A helical phenylalanine, surrounded by antibody side chains, marked the binding site on the target, a ribbon-helix-helix domain-containing protein from Alphaproteobacteria. All structures and binding effects described here came from computational prediction, not from experiments.

Target sequence: MKKRSVTIHGHRTSISLEDPFWDSLNEIATKRGQSLASLITEIDKNRDGGLSSALRLFVFAELTQNDNG

Starting antibody Fv: VH: EVQLVQSGAEVKKPGSSVKVSCKASGGSDRIILYSWVRQAPGQGLEWMGVIEPSFGITNYAQKFQGRVTITADESTSTAYMELSSLRSEDTAVYYCARRDVSPGDRIEFKYWGQGTLVTVSS VL: NFMLTQPHSVSESPGKTVTISCTRSSGSITSNSVQWYQQRPGSAPTTVIYDNNKRRSGVPDRFSGSIDSSSNSASLTISGLKTEDEADYYCQSYDSSTKEQVFGGGTKLTVL

The predicted pose of the binder on its target:
């Protein structure tokens, strides 16, 4: 697990996330044509718990969907 | 190459539970998804659910919600599926399948176990 | 939620071409990718086609997948049929409304 810094709403936010989940987030953002900060902001807005946990749940849901990309 | 080896066949009575194991030849530094798929004799494939083993995140098919519990033990690279309140209709071969997530690899059920026959009879 | 409908069985002679259809009952076939699996008697399924039309490594190029949005269906086409192709074939896609993987009913291919 590594700490990472992302700017959300003009503020630097520290996120602790495992490399494979982080890499998946980056891939999802790229596939959607969206910045990583924008994607994390969307997830943060609707989260029910900690941010890192919400990011893992989001990645899980995306991986199981098998969308046409 | 990942190999998945499942526990042996079981004969169960109606109303009981069964727990099938699926041991992988190794883990991964990638995200792993284990899925369970069953096949009744002479019938098609039926998806039951999926687990991400690092955090125990699961999703179950609605048909099995409340009766199925999927778990995993990362230290032994083993996934488990438990089905409760067994009925004769639950007689099937139960397969585990695994996906190791990587860029550009979109194969949902890439590795399959050999299957476990569960027979439910009185 | 949707179903994937396949013909129950198909048969054709060695060297010929067969097409197995997979029709989605509601929503668009293009919403989620379609996979195809081969299952020989007594064995676990194996992936032959993923992501609509991509072959898994080691699958001969005589296997191909396609999508037809006008009939709301996917197809698996096997040309140059060999006796070793005799198997059950399943399509599969994801249902985003139920969050479930959906398999077609399966097609038994006989090579006569």
């Amino acid at each position: 697990m590594k700490k990472r810094s992302v700017t959300i709403h003009g503020h630097r936010t520290s996120i602790s996330l495992e490399d494979p989940f982080w890499d998946s987030l980056n891939e999802i953002a790229t596939k959607r044509g969206q910045s990583l900060a924008s994607l994390i902001t969307e997830i943060d807005k609707n989260r029910d718990g900690g941010l890192s946990s919400a990011l893992r749940l989001f990645v899980f849901a995306e991986l199981t969907q098998n969308d046409n990309g | 190459e990942v190999q998945l080896v499942q526990s042996g066949a079981e004969v169960k009575k109606p109303g009981s539970s069964v727990k099938v194991s699926c041991k992988a030849s190794g883990g991964s530094d990638r995200i792993i998804l284990y899925s369970w798929v069953r096949q009744a004799p002479g019938q098609g494939l039926e998806w039951m659910g999926v687990i991400e083993p690092s955090f125990g995140i699961t999703n179950y098919a609605q048909k099995f919600q409340g009766r199925v519990t999927i778990t995993a033990d990362e230290s032994t690279s083993t996934a488990y599926m438990e089905l409760s309140s067994l009925r004769s209709e639950d007689t099937a071969v139960y397969y585990c399948a695994r996906r190791d997530v990587s860029p550009g690899d979109r194969i949902e059920f890439k590795y399959w176990g050999q299957g476990t026959l569960v027979t439910v009879s009185s | 939620n949707f179903m994937l409908t396949q013909p129950h069985s198909v048969s054709e002679s060695p060297g010929k071409t067969v097409t197995i259809s997979c029709t989605r009952s509601s929503g668009s076939i293009t919403s989620n990718s379609v996979q195809w699996y081969q299952q020989r008697p007594g064995s676990a399924p194996t992936t032959v086609i993923y992501d609509n039309n991509k072959r898994r490594s080691g699958v001969p190029d005589r296997f191909s997948g396609s999508i037809d949005s006008s009939s709301n269906s996917a197809s698996l086409t096997i040309s140059g049929l060999k006796t070793e192709d005799e198997a059950d074939y399943y399509c599969q896609s994801y249902d985003s409304s139920t969050k479930e993987q959906v398999f077609g009913g399966g097609t038994k291919l006989t090579v006569l």

Binder residues are labelled HC (heavy chain) or LC (light chain) and numbered sequentially along each chain; unlabelled residues belong to the target. Initially, HC Leu33, HC Val50, HC Glu52, HC Ile57 and HC Asn59 enclosed that phenylalanine, Phe60, while HC Ile31 lay against Pro20, Phe21 and Leu63. The LC met the polar stretch from Thr64 to Asn68, where the helix gave way to a tail. Each round mutated the template, the best design so far, and was judged against it.

## Round 1: HC 55

HC phenylalanine 55, which rested against Glu18, Phe21 and Arg56, was mutated to histidine. The predicted effect was neutral, and the starting design remained the template. Histidine still touched Phe21 and Arg56 and hydrogen-bonded to Glu18 and Arg56, perhaps trading hydrophobic surface for polar bonds of similar worth.

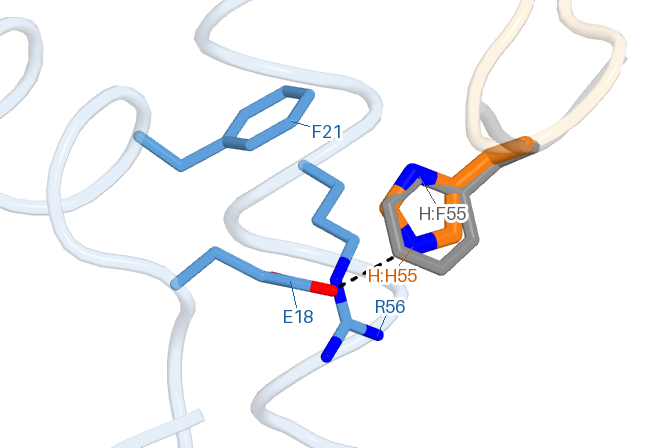
HC phenylalanine 55 (gray) to histidine (orange), with target Glu18, Phe21 and Arg56 in blue. The close-ups each come from a single predicted structure, whose polar contacts are dashed; some don't hold up in repeat predictions, and the text doesn't count them.

## Round 2: HC 108

In CDR-H3, HC glutamate 108 only grazed Leu63 and Asn66 and was mutated to threonine. This was predicted to stabilize the complex, and the variant became the template. Threonine hydrogen-bonded to Asn66, as HC Arg106 now did, and HC Leu33 reached Leu63. A short hydroxyl side chain probably suited the asparagine amide better than a longer, charged one.

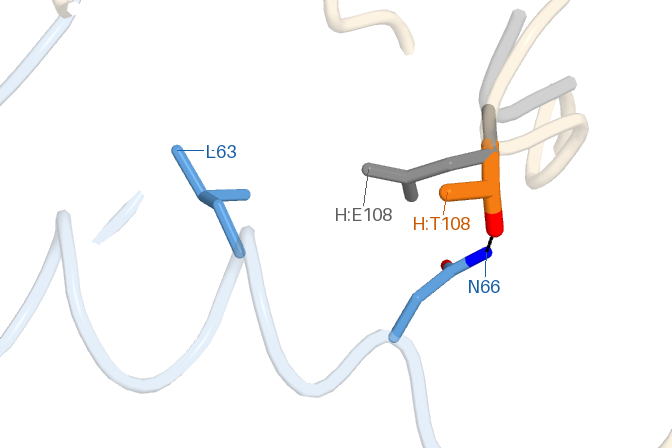
HC glutamate 108 to threonine, with Leu63 and Asn66.

## Round 3: LC 31

LC serine 31, in marginal contact with Asp67, was changed to asparagine. With neither gain nor loss predicted, the template stood. Asparagine found no lasting partner, suggesting a peripheral position.

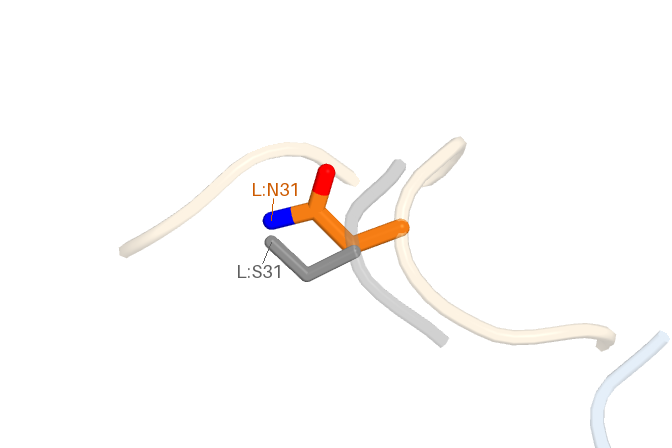
LC serine 31 to asparagine, with no target residue near enough to draw.

## Round 4: HC 108

HC threonine 108, hydrogen-bonded to Asn66, was trimmed to serine. The mutation was predicted to be tolerated, and threonine stayed in the template. Serine preserved the bond, although HC Arg106 lost its own bonds to Asn66. The hydroxyl thus appeared to matter more than the methyl group or those neighbouring bonds.

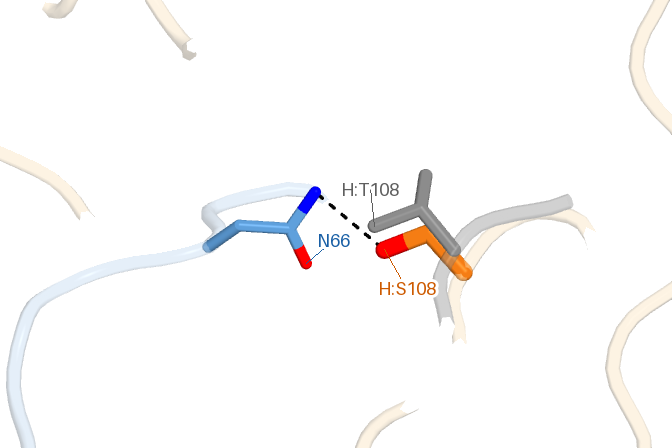
HC threonine 108 to serine, beside Asn66.

## Round 5: LC 94

LC tyrosine 94, lying across Thr64 and Gln65, was mutated to serine. Predicted binding was about the same, so tyrosine was kept. Serine touched Gln65 and hydrogen-bonded to the Thr64 backbone. Nearby LC residues gained bonds to Gln65 and Asn66, possibly offsetting the missing ring and lost HC contacts with Leu63 and Asn66.

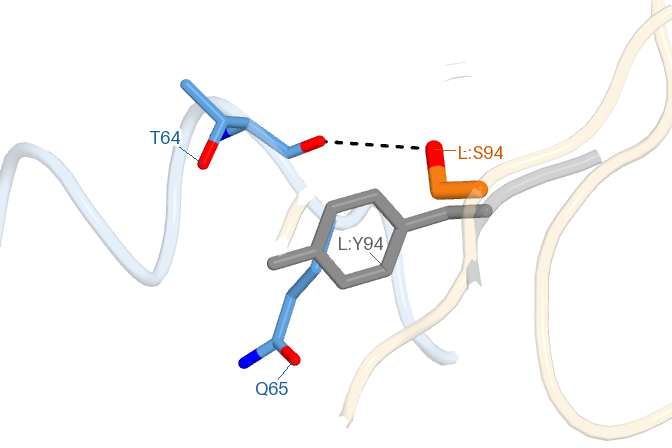
LC tyrosine 94 to serine, with Thr64 and Gln65.

## Round 6: LC 31

LC serine 31, at the fringe of Asp67, was next mutated to arginine. The predicted effect was negligible, and the template was retained. Despite its complementary charge, arginine made no persistent target contact, perhaps remaining in solvent.

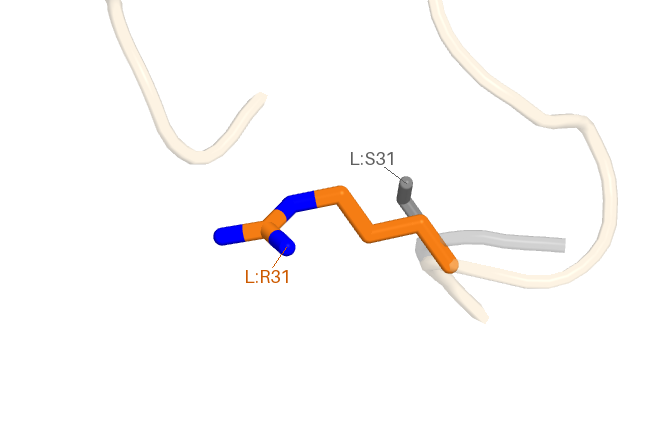
LC serine 31 to arginine, with no target residue within drawing range.

## Round 7: HC 52

HC glutamate 52, seated against Phe21 and Phe60, was mutated to tyrosine. This was predicted to destabilize the complex severely and was discarded. No reliable binding arrangement emerged, so new contacts could not be assigned. The ring may have been too bulky for the space beside the target phenylalanines.

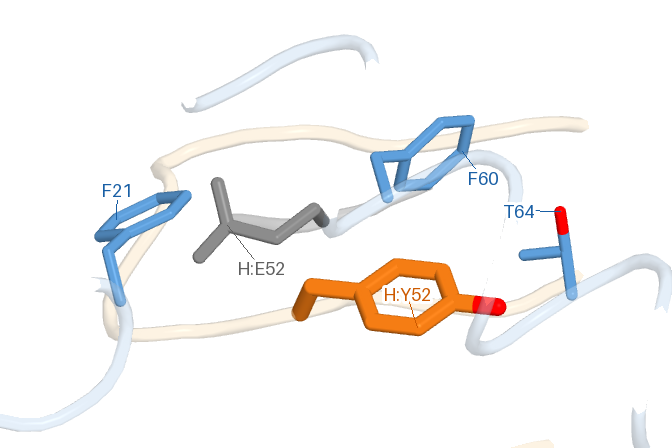
HC glutamate 52 to tyrosine, with Phe21, Phe60 and Thr64.

## Round 8: HC 33

HC leucine 33, which contacted Phe60 and Leu63, was changed to tyrosine. A large predicted loss followed, and leucine stayed. The antibody could not be placed on the target with confidence. Plausibly, a longer, rigid side chain with a polar tip did not fit this hydrophobic patch.

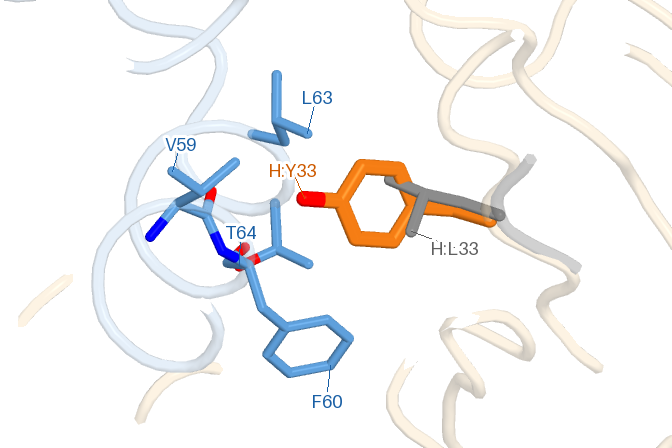
HC leucine 33 to tyrosine, overlaid on the template's pose, with Val59, Phe60, Leu63 and Thr64.

## Round 9: HC 55 and LC 32

HC phenylalanine 55 to histidine was combined with LC asparagine 32 to lysine. The phenylalanine had leaned on Glu18, Phe21 and Arg56, while the asparagine only brushed Gln65 and Asp67 in this template. The pair was predicted to be advantageous, and both mutations were carried forward.

Histidine repeated its round 1 contacts, and lysine formed a hydrogen bond to Gln65 and a salt bridge with Asp67. Meanwhile, HC Leu33 released Leu63 and HC Arg106 lost its bonds to Asn66. Since histidine alone had been neutral in the starting design, the new charge pair was the likelier cause, although lysine was never tested alone.

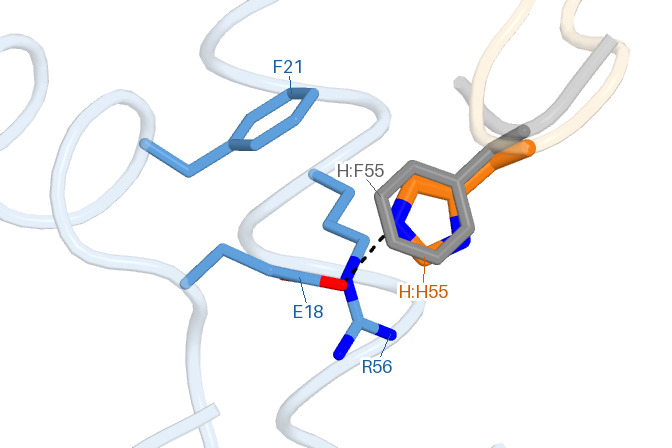
HC phenylalanine 55 to histidine in the double mutant, with Glu18, Phe21 and Arg56.

## Round 10: HC 52 and HC 99

HC glutamate 52, adjoining Phe21 and Phe60, was mutated to leucine, and HC arginine 99, hydrogen-bonded to Asn66 and the Leu63 backbone, to asparagine. The predicted effect was negative, and neither was kept. Leucine still touched both rings, but asparagine had no stable target contact, and HC Ile57 lost touch with Arg56. Altered packing, lost hydrogen bonds or both could have been responsible.

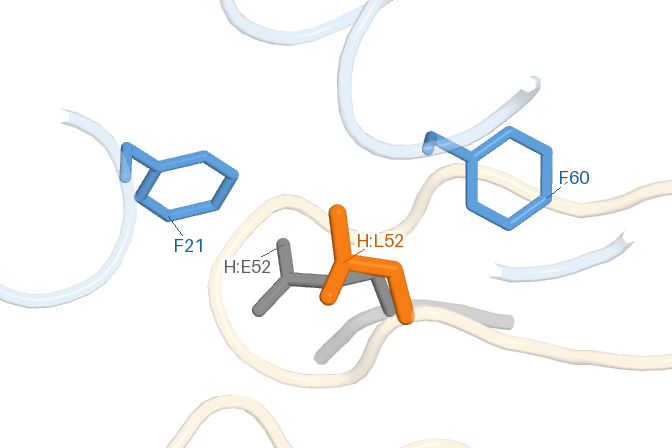
HC glutamate 52 to leucine, with Phe21 and Phe60.

## Round 11: HC 101

HC valine 101, in contact with Leu63, was shortened to alanine. Predicted binding hardly moved, leaving the template unchanged. Alanine still reached Leu63, so valine's extra methyl groups seemed to contribute little.

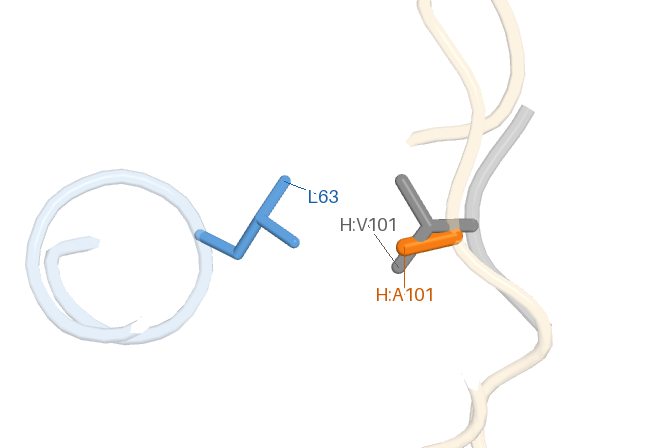
HC valine 101 to alanine, beside Leu63.

## Round 12: HC 52

HC glutamate 52, against Phe21 and Phe60, was mutated to tryptophan. The mutation was predicted to be highly damaging and was dropped. As with tyrosine, the bound arrangement was uncertain, reinforcing the inference that large rings did not fit here.

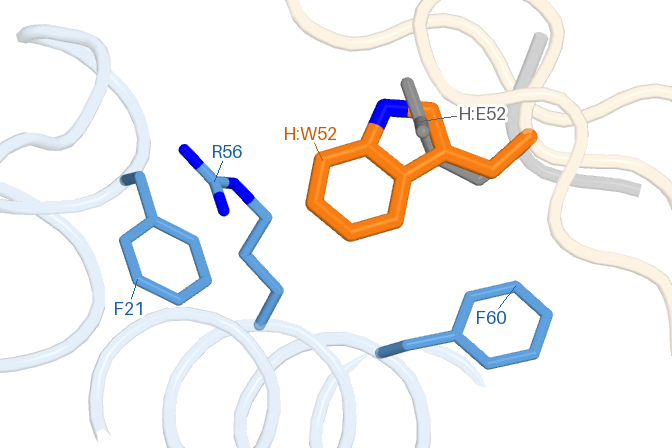
HC glutamate 52 to tryptophan, with Phe21, Arg56 and Phe60.

## Round 13: HC 99

HC arginine 99, bonded to Asn66 and the Leu63 backbone, was changed to isoleucine. This was predicted to be tolerated, though the template kept arginine. Isoleucine made no consistent target contact, so those hydrogen bonds appeared dispensable. Their loss alone therefore probably did not explain round 10.

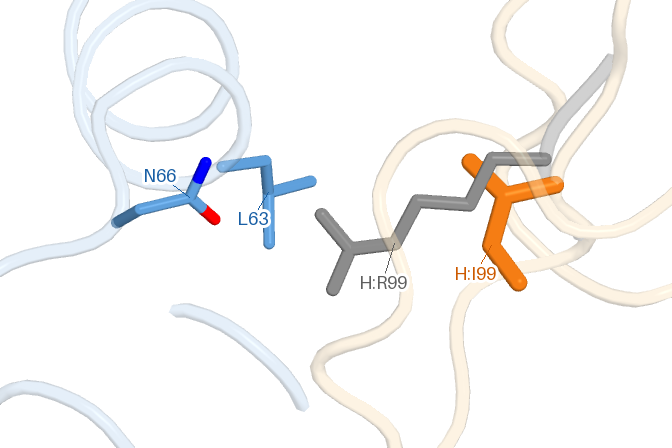
HC arginine 99 to isoleucine, with Leu63 and Asn66.

## Round 14: LC 33 and LC 35

LC serine 33 to histidine accompanied LC glutamine 35 to tyrosine. Serine had hydrogen-bonded to the Asn66 backbone and touched Asn68, whereas glutamine scarcely reached Asn66. No net gain was predicted, and the template stood. Histidine bonded to the backbones of Asn66, Asp67 and Gly69 and lay against Asp67 and Asn68, while tyrosine met Asn66. The cost of ordering a flexible tail may have cancelled the added contacts.

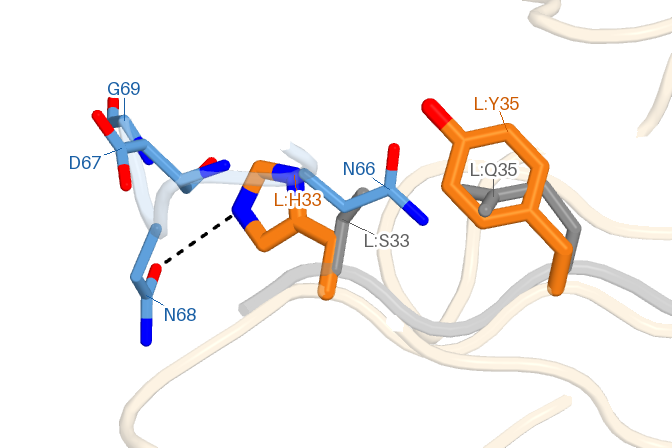
LC serine 33 to histidine and LC glutamine 35 to tyrosine, with Asn66 through Gly69.

## Round 15: HC 103 and LC 94

HC proline 103, which skimmed Glu27, was mutated to histidine, and LC tyrosine 94, against Thr64 and Gln65, to leucine. The predicted effect was neutral, and neither was adopted. Histidine touched and hydrogen-bonded to Glu27, and leucine contacted Gln65 and Asn66. HC Val50 reached Thr64 and HC Arg106 formed a salt bridge with Asp67, but lost LC hydrogen bonds to Thr64 and Gln65 perhaps balanced these additions.

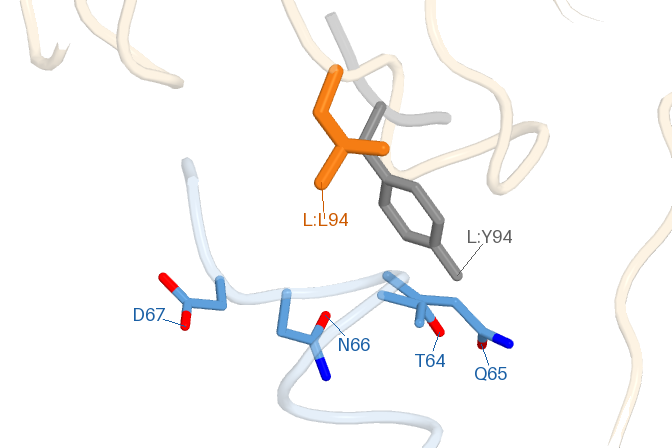
LC tyrosine 94 to leucine, with Thr64 through Asp67.

## Round 16: HC 52 and HC 57

HC glutamate 52, touching Phe21 and Phe60, was mutated to asparagine, and HC isoleucine 57, touching Arg56, Leu57 and Phe60, to phenylalanine. The combination was predicted to be tolerated but did not displace the template. Phenylalanine kept isoleucine's partners, while asparagine retained only Phe60. HC Asn59 left Phe60, and contacts formed elsewhere with Leu63, Thr64 and Asn66. In this pairing at least, a negative charge at HC 52 seemed unnecessary.

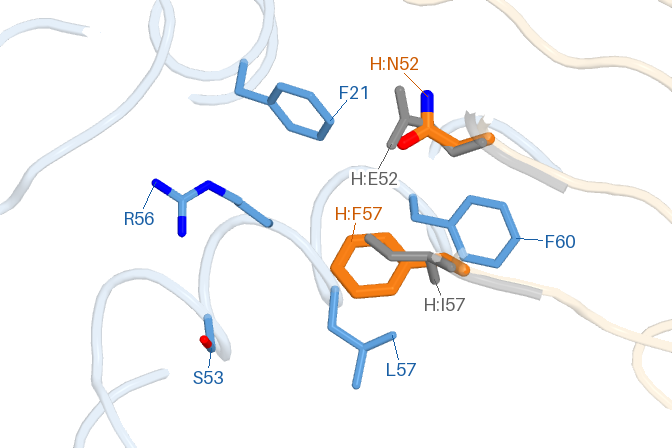
HC isoleucine 57 to phenylalanine and HC glutamate 52 to asparagine, with Phe21, Arg56, Leu57 and Phe60.

## Round 17: HC 53

HC proline 53, a CDR-H2 residue without regular target contact, was mutated to alanine. The result was a predicted gain, and the variant became the template. Alanine also stayed clear of the target. HC His55 lost contact with Phe21, while LC Tyr94 reached Asn66 and hydrogen bonds joined LC Gln101 to Asn66 and LC Ser33 to Asn68. Local contacts did not explain the gain; removing proline's backbone constraint may have let the antibody settle differently.

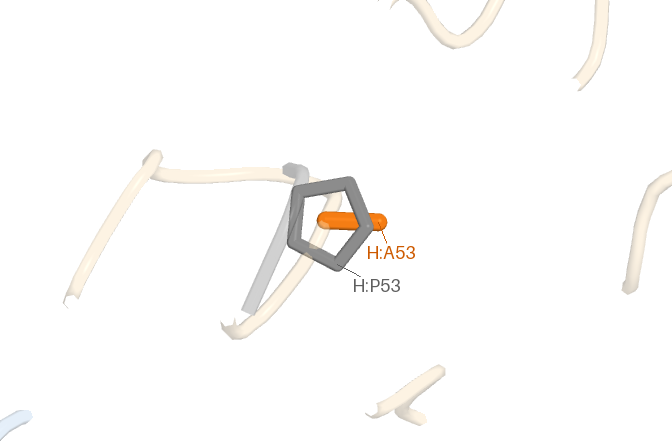
HC proline 53 to alanine, with no target residue close enough to show.

## Final design and target preferences

The best design carried HC Ala53, HC His55, HC Thr108 and LC Lys32. It showed a large predicted gain over the start, with a confidently modelled interface.

Final sequence: VH: EVQLVQSGAEVKKPGSSVKVSCKASGGSDRIILYSWVRQAPGQGLEWMGVIEASHGITNYAQKFQGRVTITADESTSTAYMELSSLRSEDTAVYYCARRDVSPGDRITFKYWGQGTLVTVSS VL: NFMLTQPHSVSESPGKTVTISCTRSSGSITSKSVQWYQQRPGSAPTTVIYDNNKRRSGVPDRFSGSIDSSSNSASLTISGLKTEDEADYYCQSYDSSTKEQVFGGGTKLTVL

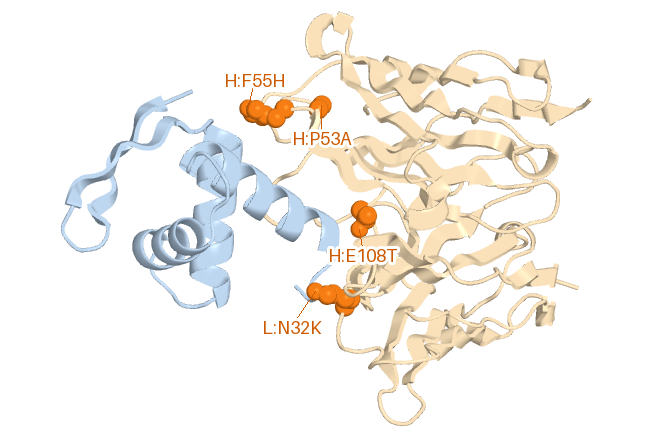
The final complex, with the target pale blue, the binder pale orange and side chains differing from the start as orange spheres.

The predictions favoured a close fit around Phe60, Phe21 and Leu63, supplied by aliphatic residues at HC 31, 33 and 50, a hydrophobic residue at HC 57 and a modestly sized polar residue at HC 52. Alanine was preferred to proline at HC 53, and HC 55 accepted histidine or phenylalanine. Along the tail, they favoured a small hydroxyl side chain at HC 108 facing Asn66 and, probably, lysine at LC 32 facing Asp67.

LC 31, LC 94, HC 99 and HC 101 tolerated the substitutions tried, and extra hydrogen bonds did not reliably improve predicted binding. The clearest features to avoid were large aromatic side chains beside Phe60 at HC 33 and HC 52.